A serine at the end of a helix, small and polar amid leucines and isoleucines, distinguished the site studied here on ATP phosphoribosyltransferase from the Bacteroidota/Chlorobiota group. The binder was a nanobody of 117 residues, numbered sequentially along the chain, as was the target. All structures and outcomes were computed, and none was measured.

Target sequence: MSQLRIAIQKSGRLQEDSLKLLKESGLQFSNGRDQLKAQVGNLPIELLFLRDDDIPQYVEDRVADIGIVGEKRVG

Starting nanobody: QVQLQESGGGLVQAGGSLRLSCAASGSSISGDLVGWYRQAPGKQRELVAVIISNGTPYADSVKGRFTISRDNAKNTVYLQMDSLRPEDTAVYYCNALDTTYGRGSYWGQGTQVTVSS

Computed backbone of the complex, before any changes:
Amino acid sequence: MSQLRIAIQKSGRLQEDSLKLLKESGLQFSNGRDQLKAQVGNLPIELLFLRDDDIPQYVEDRVADIGIVGEKRVG
Amino acid sequence: QVQLQESGGGLVQAGGSLRLSCAASGSSISGDLVGWYRQAPGKQRELVAVIISNGTPYADSVKGRFTISRDNAKNTVYLQMDSLRPEDTAVYYCNALDTTYGRGSYWGQGTQVTVSS
């Protein structure tokens, strides 16, 4: 079964914002202090905690399926 | 702001089918992470299926029976539920998260699905 991988920033305020948004969407996961990855509920969904610089490359290489940006405000 | 409205619930016999709709207004949800959740009485709400641009993961309990899909022209996400079982009885909710801009998430009001044996 394929695993859906969602990339988010691994630390800082931007990570906090992204985790808050995911939790508000009802996704259940533990955000550990080691923050390499987290499993979401019972679905084949995994969060990957990456440096900002790595997220676009991981998505382009299809190692992550989508990146979440928690601070962009584009009107 | 985005407003979501679920529809398509009802009473159906075991083995039957229903298609739920999550229609959005106010803004496009075509780039959003959209999930279907369900909550049976006395139970915790559980995530059933998710659709994003690159995939449609399902919970093991519904895999092969439920299909999530999106029609961007209608700004609507669907949950096709086949081979329904009494344990699928619940209020079904949709949620949309704007992953591109981080503007938050939105819940619908829910639609009741009741599967009789």

In the starting model, the nanobody's Y37, N95 and W107 hydrogen-bonded to the target helix at E24 and S25, while L97 lay against target L21 and S25. In CDR2, V50, I52 and P57 together covered the target's strand residues L4, I45 and I66, and N54 hydrogen-bonded to target D65. From CDR3, T99 rested on target I66 and I68.

The S105N variant's predicted affinity for the target decreased, and the starting design was kept. In CDR3, S105 had only grazed target E24 and S25. With asparagine there, the complex could not be placed reliably, so a lack of room beside the helix remained only a conjecture.

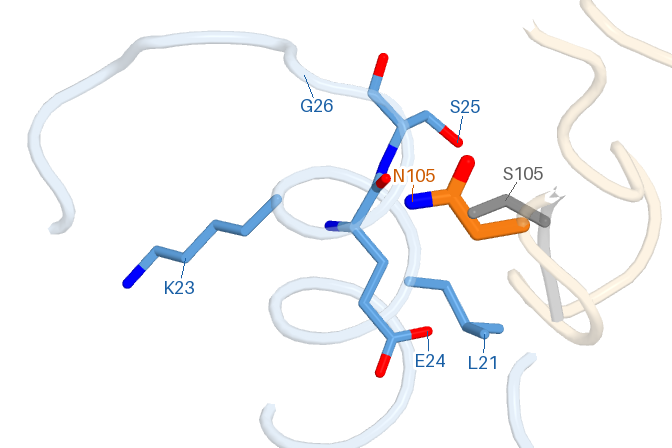
S105N near target E24 and S25, with the variant laid onto the earlier design's pose, the old side chain gray, the new one orange and target residues blue. The close-ups each come from a single predicted structure, whose polar contacts are dashed; some don't hold up in repeat predictions, and the text doesn't count them.

With L97M and R103G, both in CDR3, the binder was a stronger predicted hit than the starting design, and both mutations were carried forward. M97 kept the contacts with target L21 and S25 and also reached L22, as a longer, flexible hydrophobic side chain might. R103 had made no consistent contact, whereas G103 brushed target L21. Elsewhere, T99 gained a main-chain hydrogen bond with target V69, Y101 met target E71 and S105 settled against target E24, although N95 lost its hydrogen bond to target S25. This variant could not apportion the gain between the mutations.

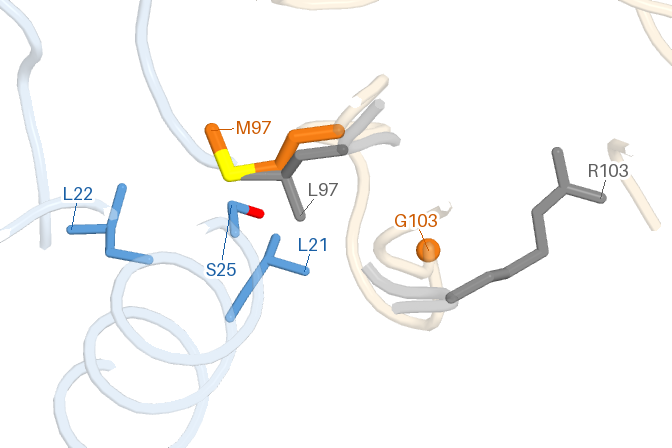
L97M and R103G, with target L21, L22 and S25.

Carrying Y101Q, the binder formed a modelled interaction that roughly matched that of the best design so far, and the mutation was not retained. The tyrosine had lain on target G70 and E71, while the glutamine leaned on target K72. An aromatic ring thus seemed dispensable at this part of CDR3.

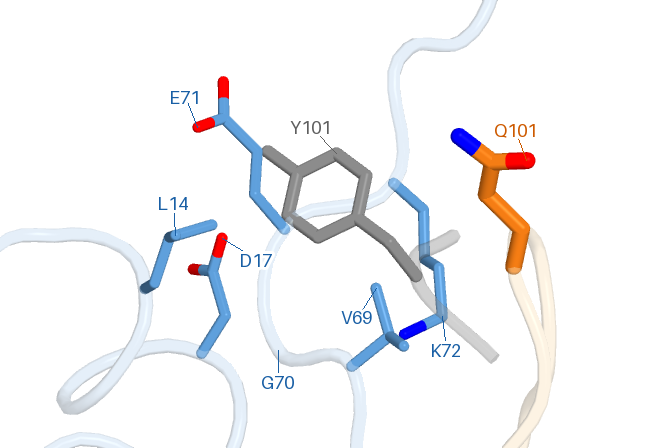
Y101Q beside target G70, E71 and K72.

Predicted affinity increased with I52A and Y101P, and this variant became the best design so far. In CDR2, the smaller A52 stayed on target L4 but gave up target I66, which L33 of CDR1 now contacted. P101 lay on target V69 and E71 in place of G70 and E71, and a hydrogen bond from N54 to target D65 was present again. Alanine may have made room for its neighbours and proline may have stiffened CDR3, but neither effect was isolated.

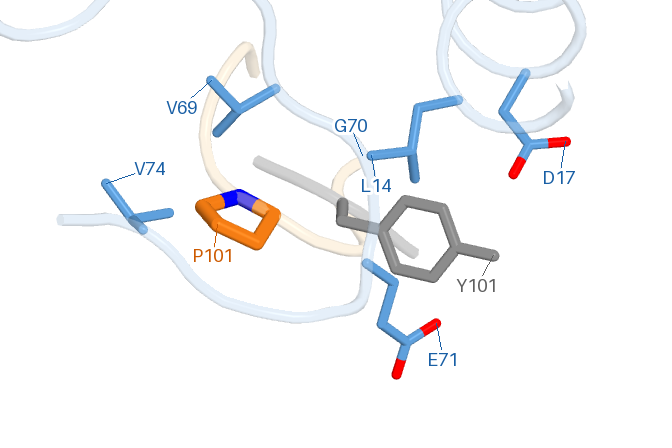
Y101P beside target V69, G70 and E71.

The binder with the reversion M97L was a weaker predicted hit than the best design so far, so methionine stayed. Leucine still touched target L21 and S25 but no longer reached L22, and N95 regained its hydrogen bond to target S25. This single change supported methionine in its own right, and suggested that fuller coverage of the helix's leucines was worth more than the recovered bond.

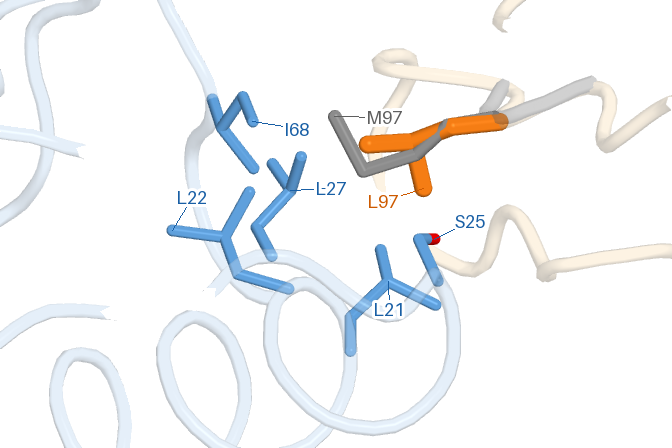
M97L facing target L21, L22 and S25.

Carrying both M97L and P101Y, the binder formed a weaker modelled interaction than the best design so far, and neither reversion was kept. Position 97 again lost target L22, and the bond from N95 to target S25 again returned. Y101 contacted target V69 and E71 just as proline had. Since M97L had been unfavourable alone, the result revealed little about the value of proline.

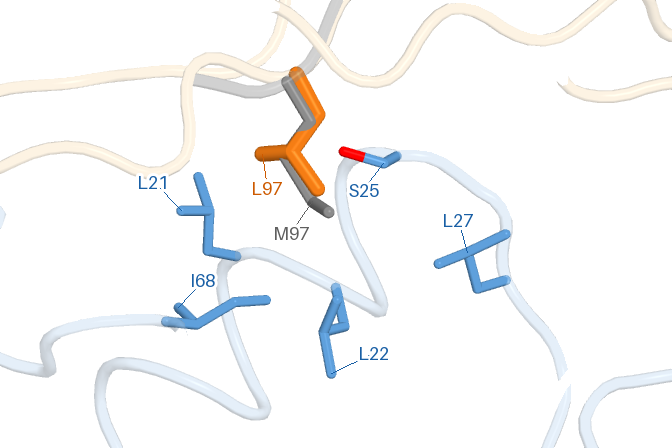
M97L in the variant that also carried P101Y, with target L21, L22 and S25.

The G55R variant's predicted affinity increased, and the mutation was carried forward. G55 in CDR2 had had no regular partner, whereas arginine lay against target L4 and D65 and formed a salt bridge with the aspartate. N54 lost both its hydrogen bond and its packing with target D65. The exchange was probably favourable because arginine could serve both target residues, its aliphatic stem suiting the leucine and its positive tip the carboxylate.

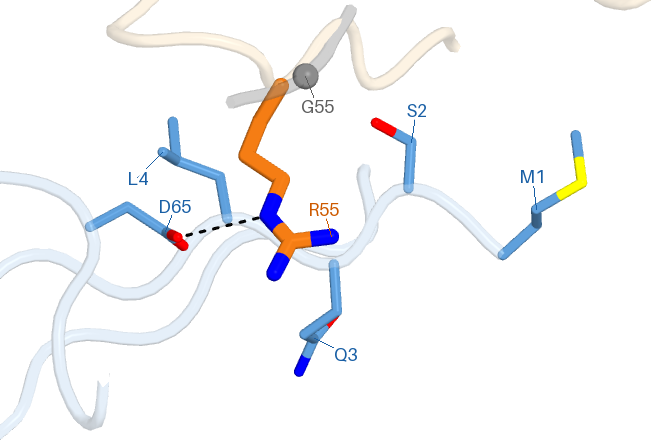
G55R beside target L4 and D65.

With G31A and N95I, the binder was a weaker predicted hit than the best design so far, which was retained. In CDR1, A31 lost the glycine's faint contact with target I66, which D32 took up. I95 sat on target S25 as the asparagine had. However, L33 lost a contact it had by then made with target I6, and CDR3 loosened at target V69, losing the main-chain bond from T99 and the packing of P101. Either mutation could have caused these shifts.

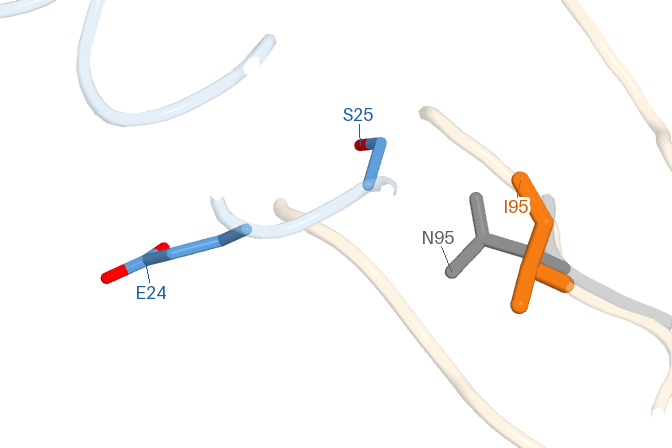
N95I beside target E24 and S25.

Carrying N95V alone, the binder formed a far weaker modelled interaction than the best design so far, and asparagine was kept. Valine still contacted target S25, but L33 parted from target I6, T99 lost its bond with target V69, and S105 lost a hydrogen bond to the backbone of target E24. N95 had already ceased to hydrogen-bond to target S25, so that bond could not explain the drop. More plausibly, a hydrophobic replacement at the base of CDR3 disturbed the seating of the surrounding loops.

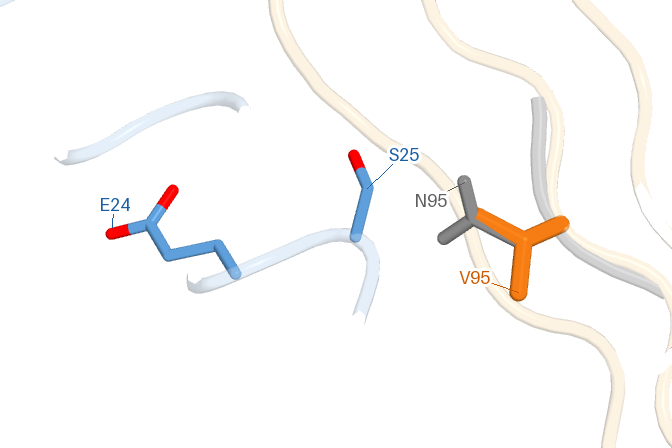
N95V beside target E24 and S25.

Predicted affinity decreased sharply with P57G and G102A, and both were discarded. P57 in CDR2 had nestled among target L4, P44 and I45, whereas glycine merely skimmed P44. A102 lost the glycine's marginal contact with target E71, while A59 left target L43 and S105 no longer packed against target S25. Removing the proline ring, with its nonpolar surface and backbone restraint, was the likelier cause, although it was not tested separately.

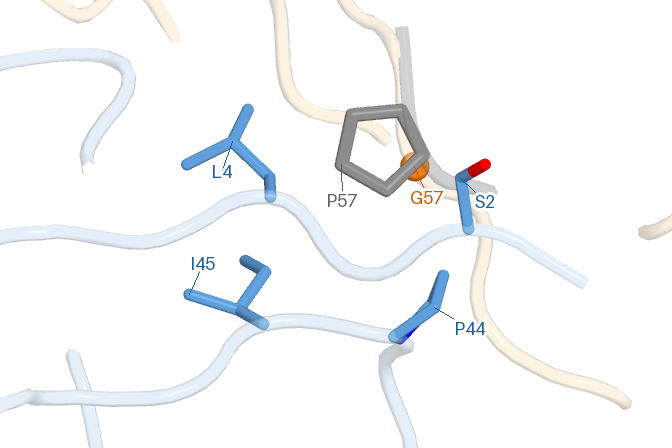
P57G beside target L4, P44 and I45.

The binder with A52Y and M97E was a much weaker predicted hit than the best design so far, and was set aside. A52 had contacted target L4, and M97 target L21, L22 and S25, but the variant yielded no trustworthy arrangement from which to read new contacts. Tyrosine may have been too bulky beside the strands, or glutamate's charge too costly to bury against leucines, or both.

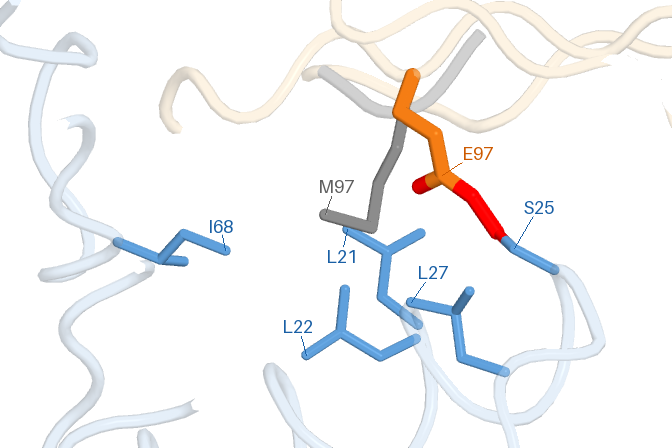
M97E, with target L21, L22 and S25.

Carrying T56M, the binder formed a modelled interaction about equal to that of the best design so far, which stayed unchanged. Threonine and methionine alike only brushed target S2. This CDR2 position appeared to lie at the rim of the interface, where a longer side chain found little to cover.

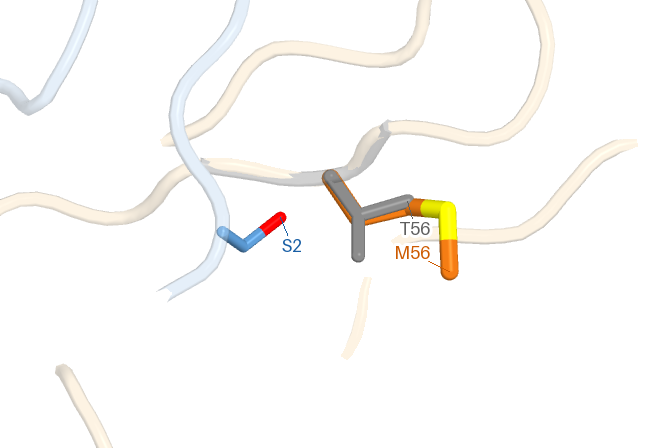
T56M near target S2.

The predicted affinity of the D98I and T100Y variant decreased, and neither CDR3 mutation was adopted. I98 touched target L21 as lightly as the aspartate had, while Y100 exchanged a slight contact with target V69 for equally slight ones with E71, K72 and R73. The neighbouring T99 lost its main-chain bond with target V69. The bulkier residues apparently disturbed this backbone pairing without adding firm packing.

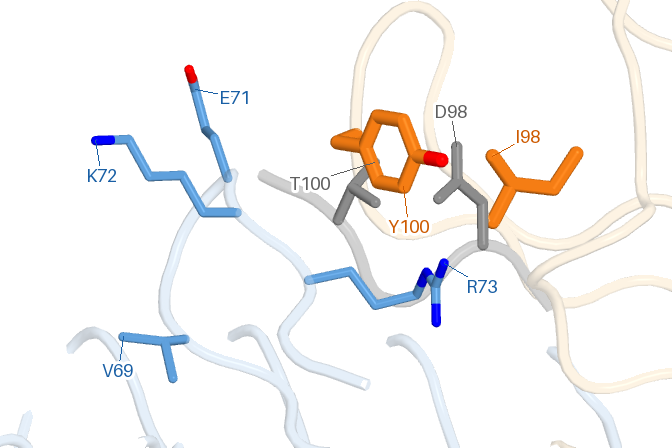
T100Y and D98I, with target V69, E71, K72 and R73.

With V50Y and G104K, the binder was a weaker predicted hit than the best design so far, and both were dropped. V50 in CDR2 had rested on target I45, and tyrosine extended this contact to target L4 and L27. K104 in CDR3 grazed target L21, as the glycine had. The contacts did not explain the decline, though a crowded ring or the loss of glycine's flexibility might have contributed.

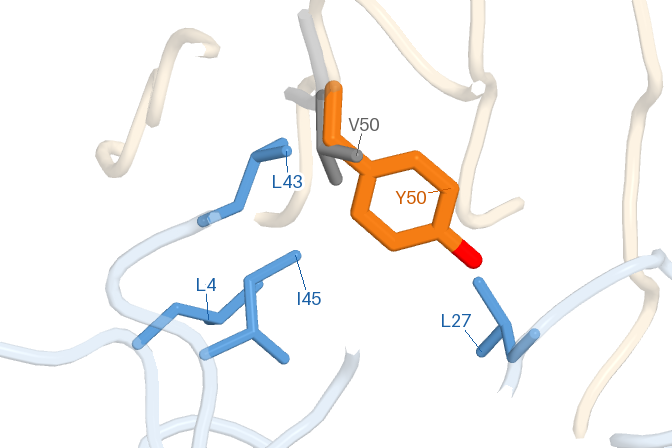
V50Y among target L4, L27 and I45.

Carrying V50I and G102E, the binder formed a weaker modelled interaction than the best design so far, so valine and glycine remained. Isoleucine made only glancing contact with target L4, L27 and I45, in place of valine's firm contact with I45. E102 stayed at the edge of target E71, bringing like charges near each other, and T99 lost its bond with target V69. Poorer fit and repulsion were both plausible, but could not be separated.

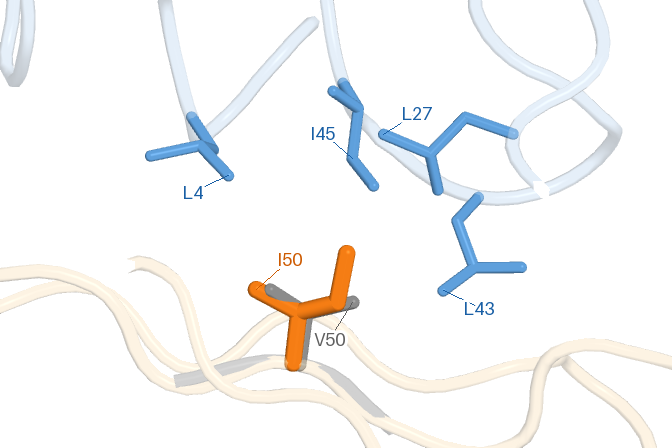
V50I among target L4, L27 and I45.

Predicted affinity decreased greatly with R55F and Y58D, and these CDR2 mutations were rejected. Phenylalanine still lay against target L4 and D65 but could not form the salt bridge. D58, like the tyrosine, scarcely reached target L43 and P44, and L33 lost target I6. The result agreed with the earlier gain from arginine, although the new negative charge near a nonpolar loop may have shared responsibility.

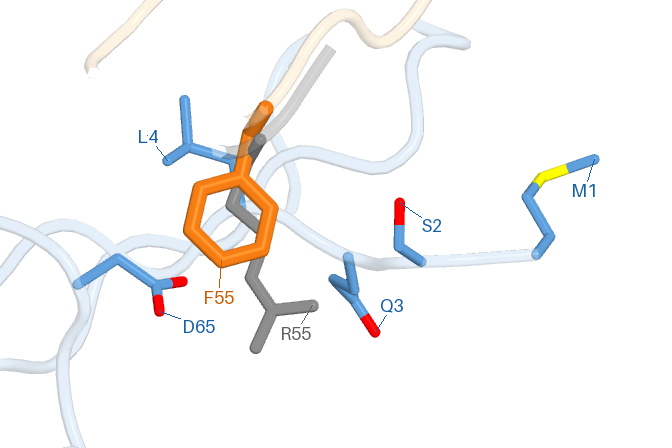
R55F beside target L4 and D65.

The binder with N95Y was a far weaker predicted hit than the best design so far, and the mutation was not kept. Tyrosine maintained the contact with target S25, but L33, Y37 and V50 lost their packing on target I6, G26 and I45, respectively. The large ring may have wedged the surfaces apart. As with valine and isoleucine, a more hydrophobic residue here touched the same serine while contacts elsewhere gave way.

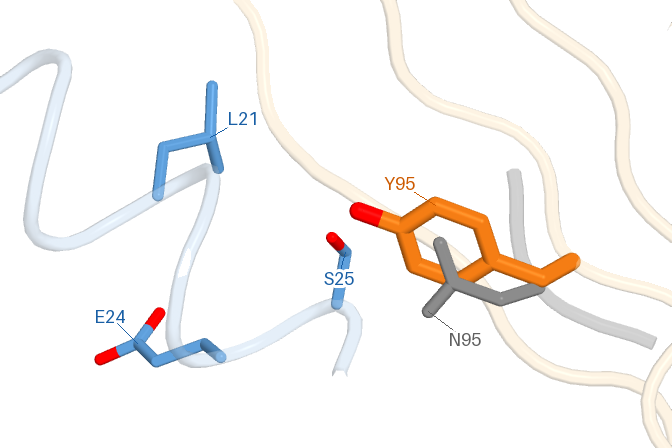
N95Y beside target L21, E24 and S25.

The best design overall was therefore the variant obtained with G55R, which carried I52A, G55R, L97M, Y101P and R103G. It was predicted to bind far better than the starting nanobody, and its interface was modelled with confidence.

Final nanobody: QVQLQESGGGLVQAGGSLRLSCAASGSSISGDLVGWYRQAPGKQRELVAVIASNRTPYADSVKGRFTISRDNAKNTVYLQMDSLRPEDTAVYYCNAMDTTPGGGSYWGQGTQVTVSS

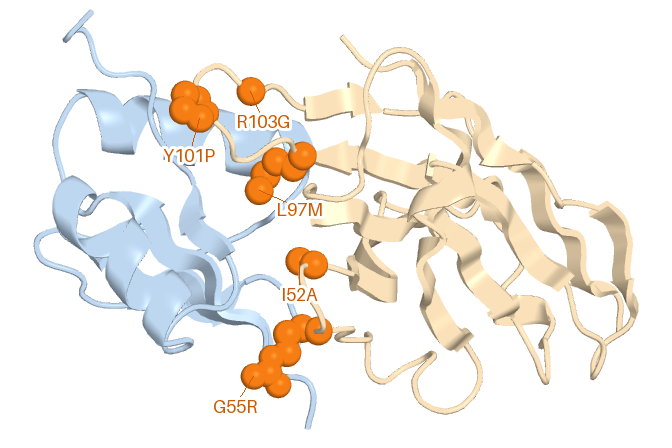
The whole final complex, with the target pale blue, the binder pale orange and the side chains that differ from the start as orange spheres.

At the target helix, the predictions favoured a long, flexible hydrophobic residue at binder position 97, with methionine covering target L21, L22 and S25. Beside it they favoured small polar residues, namely N95 and S105, the latter hydrogen-bonding to target E24 and S25. The framework residues Y37 and W107 bonded to the backbone of this helix end, but were never varied.

Across the target's strands, the favoured surface was compact and nonpolar, with L33 on target I6, V50 on I45, A52 on L4 and P57 among L4, P44 and I45. Arginine at binder position 55 supplied a positive partner for target D65. In CDR3, T99 covered target I66 and I68 and paired with the backbone of V69, a bond lost in several of the weaker variants. Positions 56 and 101 appeared more tolerant.

The predictions argued most directly against hydrophobic or aromatic replacements of N95, asparagine at 105 and leucine in place of M97. On the less certain evidence of paired mutations, they also discouraged bulk at 50 and 52 or on either side of T99, an acid at 97, the loss of P57 or R55, and the replacement of glycine at 102 or 104.